Researcher: The target is a DUF2726 domain-containing protein from Nostocales, possibly just one domain of it: MPLKVKRLVNAYEERMLEFLQTCVDDSYKIHTQVSLSQFCELDNSIDWELKKFFFSSNVDALITDHDYKPCLVVDFQSSYHDSDEAKERDRKKATLLALAEVPLLYSRVKDFGLLYLYSESEEVVCNLFTGKRRENAQALIRKYCEQSFSSDLRVTAC

The starting design is a 64-residue minibinder: GYTRLELEIIVDRLIEMNGVRTADELYAVYADFLRRNGFSARDRATLDEIVEENAAALRAAQAQ

Where do they meet?

Modeller: The binder's first helix lies against target strands carrying Leu114, Tyr116, Val125, Cys126 and Asn127. Nearby on the target are Phe112, Thr130 and Gly131 in loops, and the positively charged Lys132 and Arg133 in a helix. The binder's Tyr2, Ile10, Arg13, Phe33, Asn37 and Phe39 gather around Phe112. All structures and outcomes here are computed, so experiments might show something different.

Researcher: What does the substitution I50V do?

Modeller: It ties with the starting design by the score. Position 50 is in the binder's third helix, and neither isoleucine nor the smaller valine keeps contact with the target. The start remains the running best.

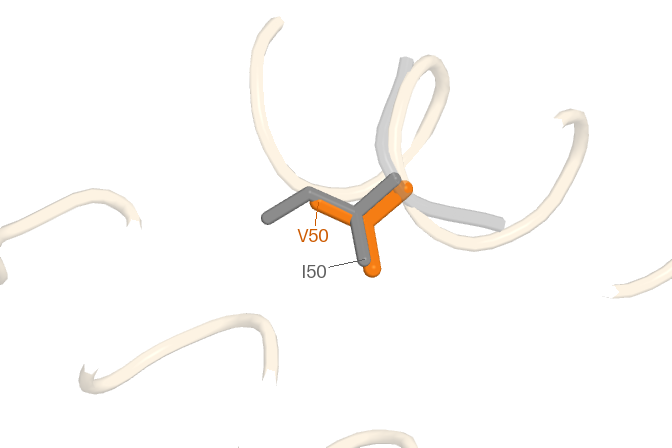
I50V, with no target residue near enough to draw; close-ups show old side chains in gray, new ones in orange and target residues in blue. Only one of the repeated predictions is pictured each time, with dashes for its possible hydrogen bonds; a bond that most other predictions lack is treated as absent in the text.

Researcher: What about L5Q with I9G?

Modeller: That mutant is predicted to bind far worse. Both positions are in the first helix, where Leu5 rests on the target's Val125, and Ile9 nestles among its Leu114, Val125, Cys126, Asn127 and Arg133. After the change, the binder cannot be placed reliably. Glutamine is polar, while glycine has no side chain and tends to loosen helices, so lost hydrophobic packing is a likely cause, though I can't divide the blame.

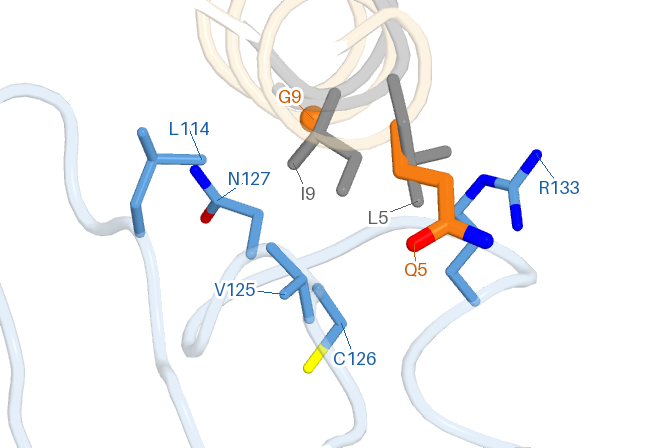
L5Q and I9G with the target's Leu114, Val125, Cys126, Asn127 and Arg133.

Researcher: And A57E with L58F?

Modeller: Predicted binding is about the same. These third-helix positions stay clear of the target before and after, so the added charge and aromatic ring have no partner there. Neither is kept.

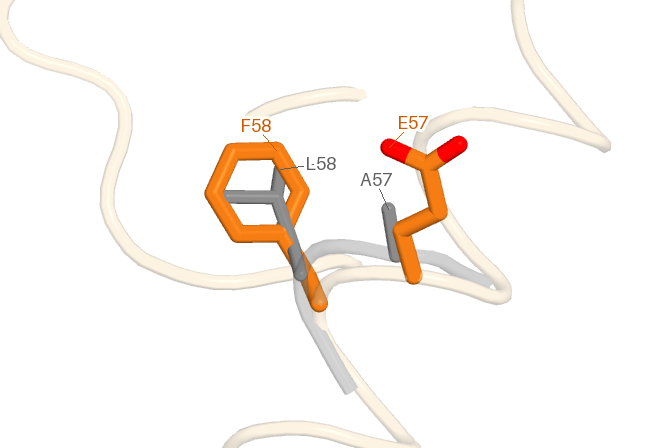
A57E and L58F, with no target residue close enough to draw.

Researcher: How does D12Y with E16L fare?

Modeller: By the score, it is far inferior. In the first helix, Asp12 lies against the target's Lys132 and forms a salt bridge with Arg133. Glu16 touches the target's Thr130 and hydrogen-bonds to the backbone of Gly131. The mutant has no dependable pose. Trading both carboxylates for uncharged, more hydrophobic groups may suit this polar, positive edge poorly, but either substitution could be responsible.

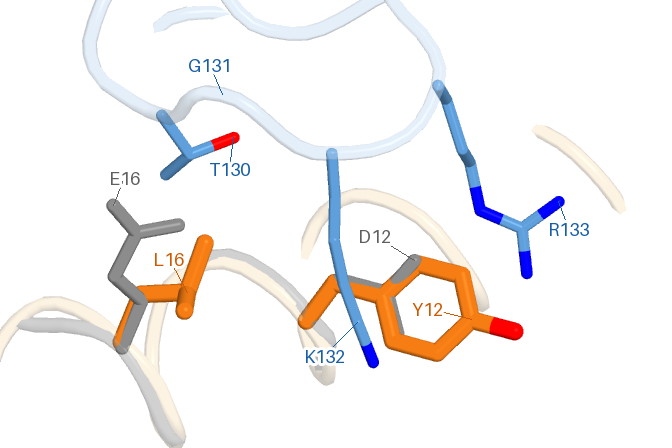
D12Y and E16L, laid onto the earlier design's pose, with the target's Thr130, Gly131, Lys132 and Arg133.

Researcher: What happens with Q62E?

Modeller: The score is essentially unchanged. Position 62 is near the end of the third helix, and neither the amide nor the acid engages the target. The running best is still the start.

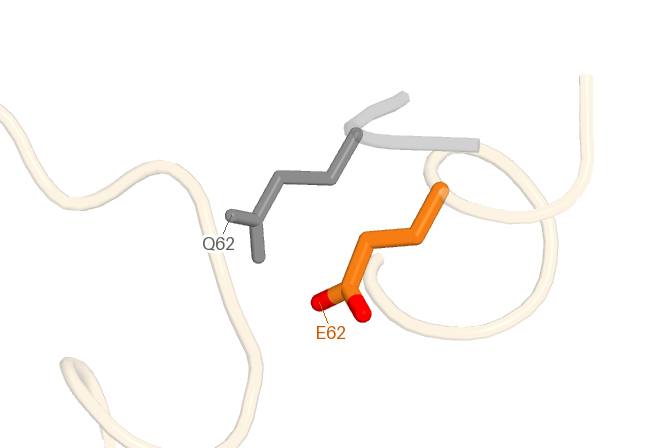
Q62E, with no target residue within drawing range.

Researcher: Suppose Y2W is paired with D12N.

Modeller: The prediction is much worse binding. Tyr2, in the binder's opening loop, covers the target's Phe112 and Leu114, and tryptophan may be too bulky for that spot. Asparagine keeps the shape of Asp12 but lacks the charge that pairs with Arg133. The mutant's placement is too uncertain to show which matters.

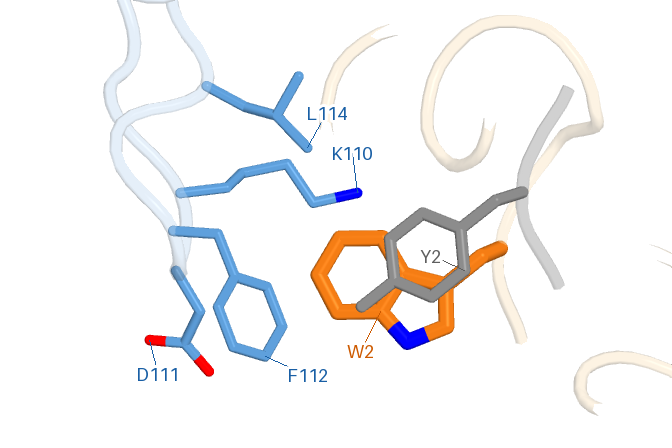
Y2W with the target's Lys110, Asp111, Phe112 and Leu114.

Researcher: And D12G alone?

Modeller: It comes out roughly level with the running best. Glycine gives up the contacts with the target's Lys132 and Arg133, and the binder's Glu8 also loses its salt bridge to Arg133. Meanwhile, the binder's Glu6 gains a salt bridge to the target's Lys110, and Glu16 gains a hydrogen bond to Thr130. These may offset the losses. Asp12 is dispensable here, so its removal alone probably doesn't explain the earlier pairs. The glycine isn't kept.

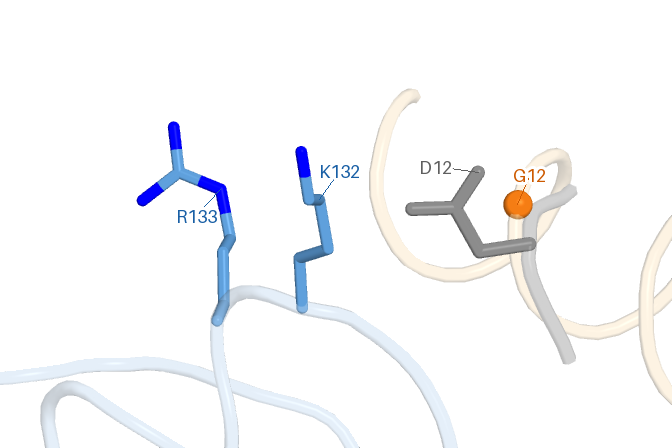
D12G with the target's Lys132 and Arg133.

Researcher: What of Y2L with E16R?

Modeller: This pair is far inferior by the score, and yields no trustworthy pose. Leucine removes the ring that lies on the target's Phe112 and Leu114. Arginine replaces the acid that accepts a hydrogen bond from Gly131, and brings positive charge toward the target's Lys132. Either could hurt.

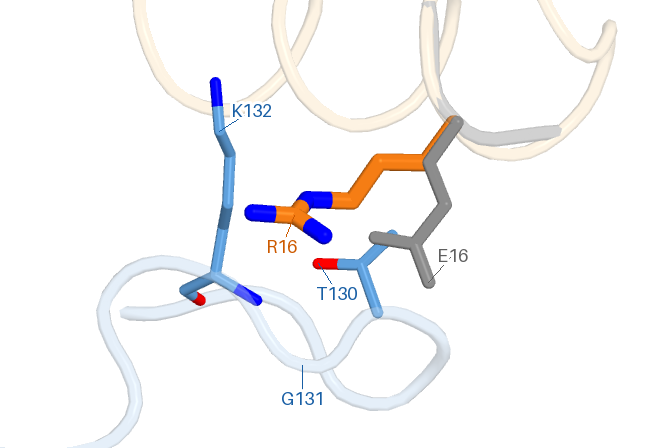
E16R, laid onto the earlier design's pose, with the target's Thr130, Gly131 and Lys132.

Researcher: What does E6M give?

Modeller: Much worse predicted binding. Glu6, in the first helix, lies against the target's Leu114 and Tyr116 and hydrogen-bonds to that tyrosine. With methionine, the binder finds no convincing position. Methionine has similar reach but is a poor hydrogen-bond partner, which suggests that the polar tip matters.

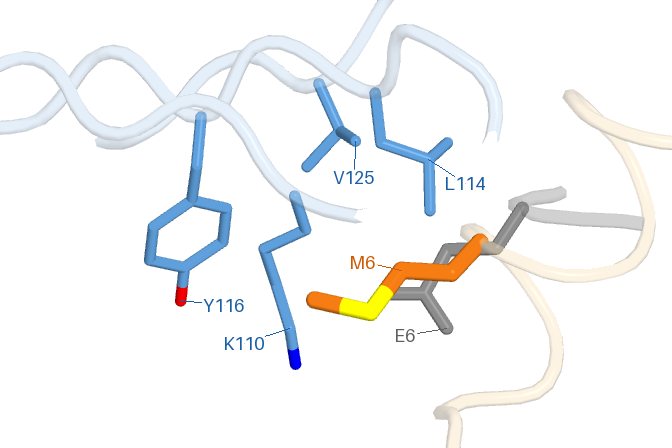
E6M with the target's Lys110, Leu114, Tyr116 and Val125.

Researcher: And E6F at the same position?

Modeller: It too is predicted to bind far worse, again without a reliable pose. A ring might seem a good match for the target's Leu114 and Tyr116, but it cannot replace the hydrogen bond. A flexible and an aromatic hydrophobe both fare badly, so I infer that packing alone is insufficient here. Glu6 stays.

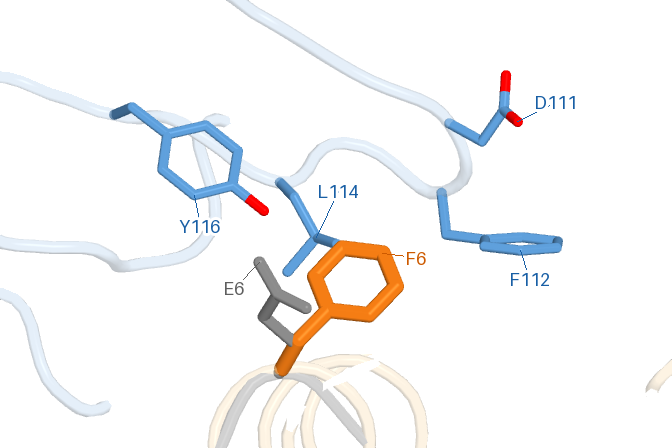
E6F, laid onto the earlier design's pose, with the target's Asp111, Phe112, Leu114 and Tyr116.

Researcher: How about R13M with L58F?

Modeller: That mutant is superior by the score and becomes the running best, carrying both substitutions forward. Arg13, in the first helix, touches the target's Phe112, Asn127 and Thr130, and Met13 retains Phe112 and Asn127. Methionine plausibly suits the aromatic ring while removing a positive charge near the target's Lys132 and Arg133. Phe58 stays away from the target, and L58F made no evident difference alongside A57E. That points toward Met13, although no mutant tests it alone.

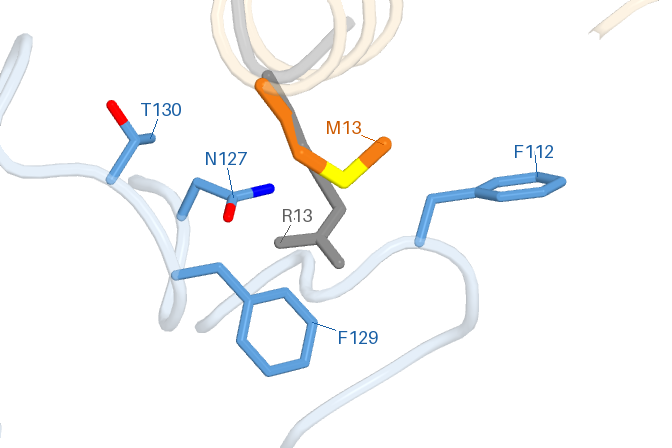
R13M with the target's Phe112, Asn127, Phe129 and Thr130.

Researcher: On that design, what do E8A and I9V do?

Modeller: They are predicted to worsen binding, so neither is kept. In the first helix, Glu8 has a salt bridge to the target's Arg133, which alanine only grazes. Val9 reaches the same target residues as Ile9 but, being smaller, may fill the space less well. Either loss could outweigh the gains elsewhere, where the binder's Glu6 pairs with Lys110, Glu16 touches Gly131 and Met17 touches Thr130.

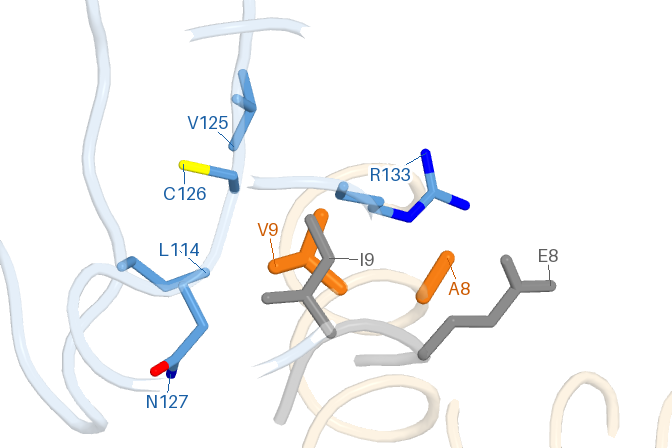
E8A and I9V with the target's Leu114, Val125, Cys126, Asn127 and Arg133.

Researcher: And D12S with M13L?

Modeller: The result is far inferior to the running best by the score. In the running best, Asp12 forms salt bridges with the target's Lys132 and Arg133. Serine engages neither, and the binder's Glu8 loses Arg133 too. Leu13 keeps the target's Asn127 but loses Phe112, perhaps because it is branched and shorter than methionine. The binder gains a hydrogen bond from Tyr2 to Asp111 and a salt bridge from Glu6 to Lys110, evidently without making up the difference. Since glycine was tolerated at position 12, I suspect the leucine, but that was in a design with Arg13.

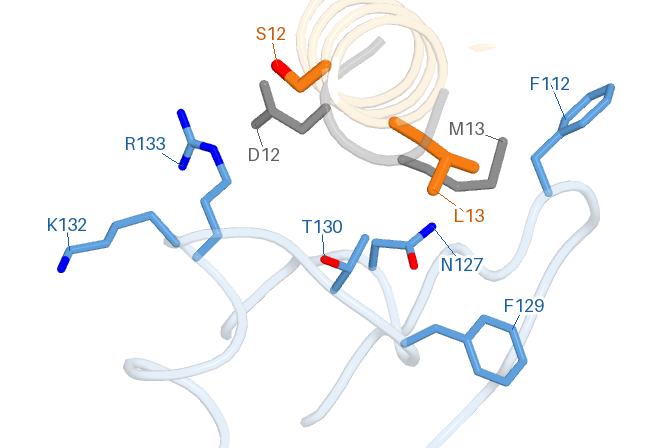
D12S and M13L with the target's Phe112, Asn127, Phe129, Thr130, Lys132 and Arg133.

Researcher: What does D12E do?

Modeller: It is predicted to bind better and takes over as the running best. Glutamate keeps the negative charge on a longer side chain, holding the salt bridge to the target's Arg133 while releasing Lys132. The binder's Glu8 loses Arg133, but Tyr2 gains the hydrogen bond to Asp111, Glu6 pairs with Lys110, and Met17 settles on Thr130. The extra reach may let the helix sit more comfortably, and glutamate generally favors helices more than aspartate does. Those new contacts also appear in poorer mutants, so they don't explain the gain by themselves.

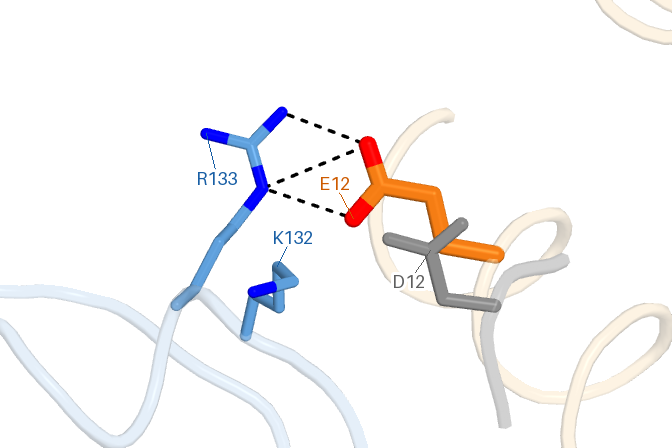
D12E with the target's Lys132 and Arg133.

Researcher: From there, what about L5D with E12Q?

Modeller: Predicted binding is much worse. Asp5 trades leucine's contact with the target's Val125 for a salt bridge to Arg133, while the neutral Gln12 no longer engages the target. The binder's Tyr2 also loses its bond to Asp111, and Glu6 its bridge to Lys110. Arg133 still has an acidic partner, so supplying one apparently isn't enough. Lost hydrophobic cover on Val125 may contribute, though the two substitutions can't be separated.

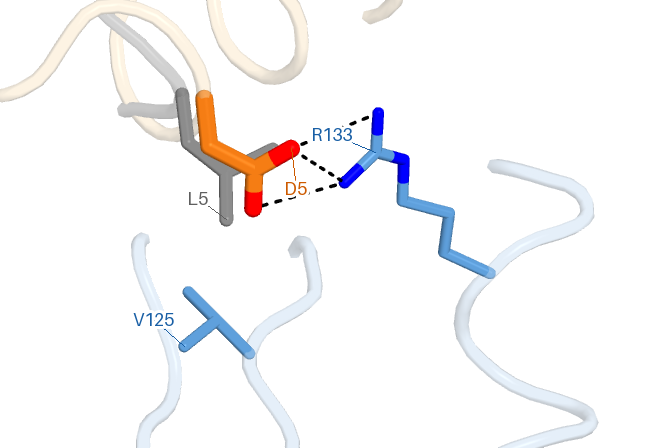
L5D with the target's Val125 and Arg133.

Researcher: And G1L with E6Q?

Modeller: By the score, this mutant is far inferior. Gly1, at the tip of the opening loop, just brushes the target's Lys110, and leucine makes no lasting contact. Gln6 preserves the packing on Leu114 and Tyr116 and the hydrogen bond to Tyr116, but loses the salt bridge to Lys110. The binder's Tyr2 lets go of Asp111, while Glu8 regains Arg133. Together with E6M and E6F, this suggests that the charge at position 6 matters, though G1L may share the blame.

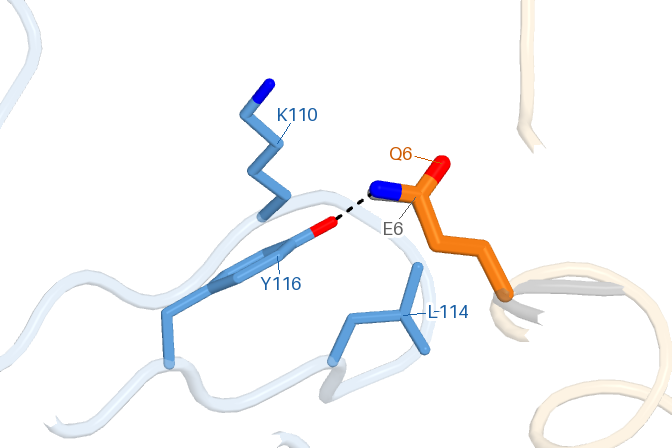
E6Q with the target's Lys110, Leu114 and Tyr116.

Researcher: Which design is best overall?

Modeller: The one carrying D12E, R13M and L58F: GYTRLELEIIVEMLIEMNGVRTADELYAVYADFLRRNGFSARDRATLDEIVEENAAAFRAAQAQ

It is predicted to bind far better than the start, and its interface is modelled with confidence.

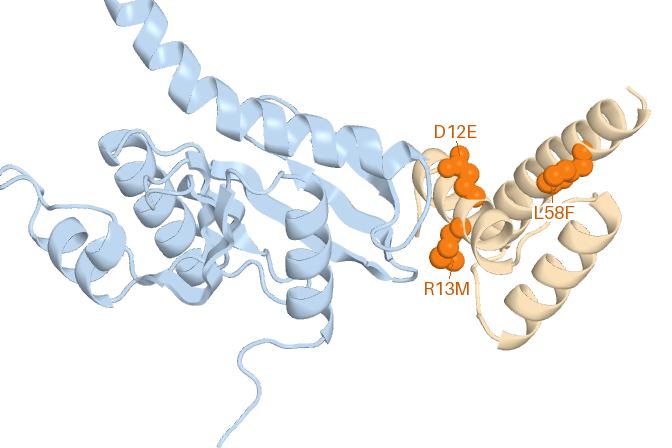
The whole final complex, with the target in pale blue, the binder in pale orange and side chains that differ from the start as orange spheres.

Researcher: What does this target want from a binder?

Modeller: The predictions favor a helix with a hydrophobic center and acidic flanks. The binder's Leu5, Ile9 and Ile10 cover the surface around the target's Leu114 and Val125. Tyr2, Ile10 and Met13 meet the target's Phe112, supported by the untested Phe33, Asn37 and Phe39, and Met17 rests on Thr130. On the flanks, the predictions favor glutamate at position 6 for Tyr116 and Lys110, at position 12 for Arg133, and at position 16 for the Gly131 backbone.

The clearest thing to avoid is a hydrophobic side chain at position 6. Evidence from paired substitutions also argues against polar residues at 5, smaller ones at 9, leucine at 13, and replacing Tyr2 or Glu16. The third-helix positions tested show little sign of affecting predicted binding.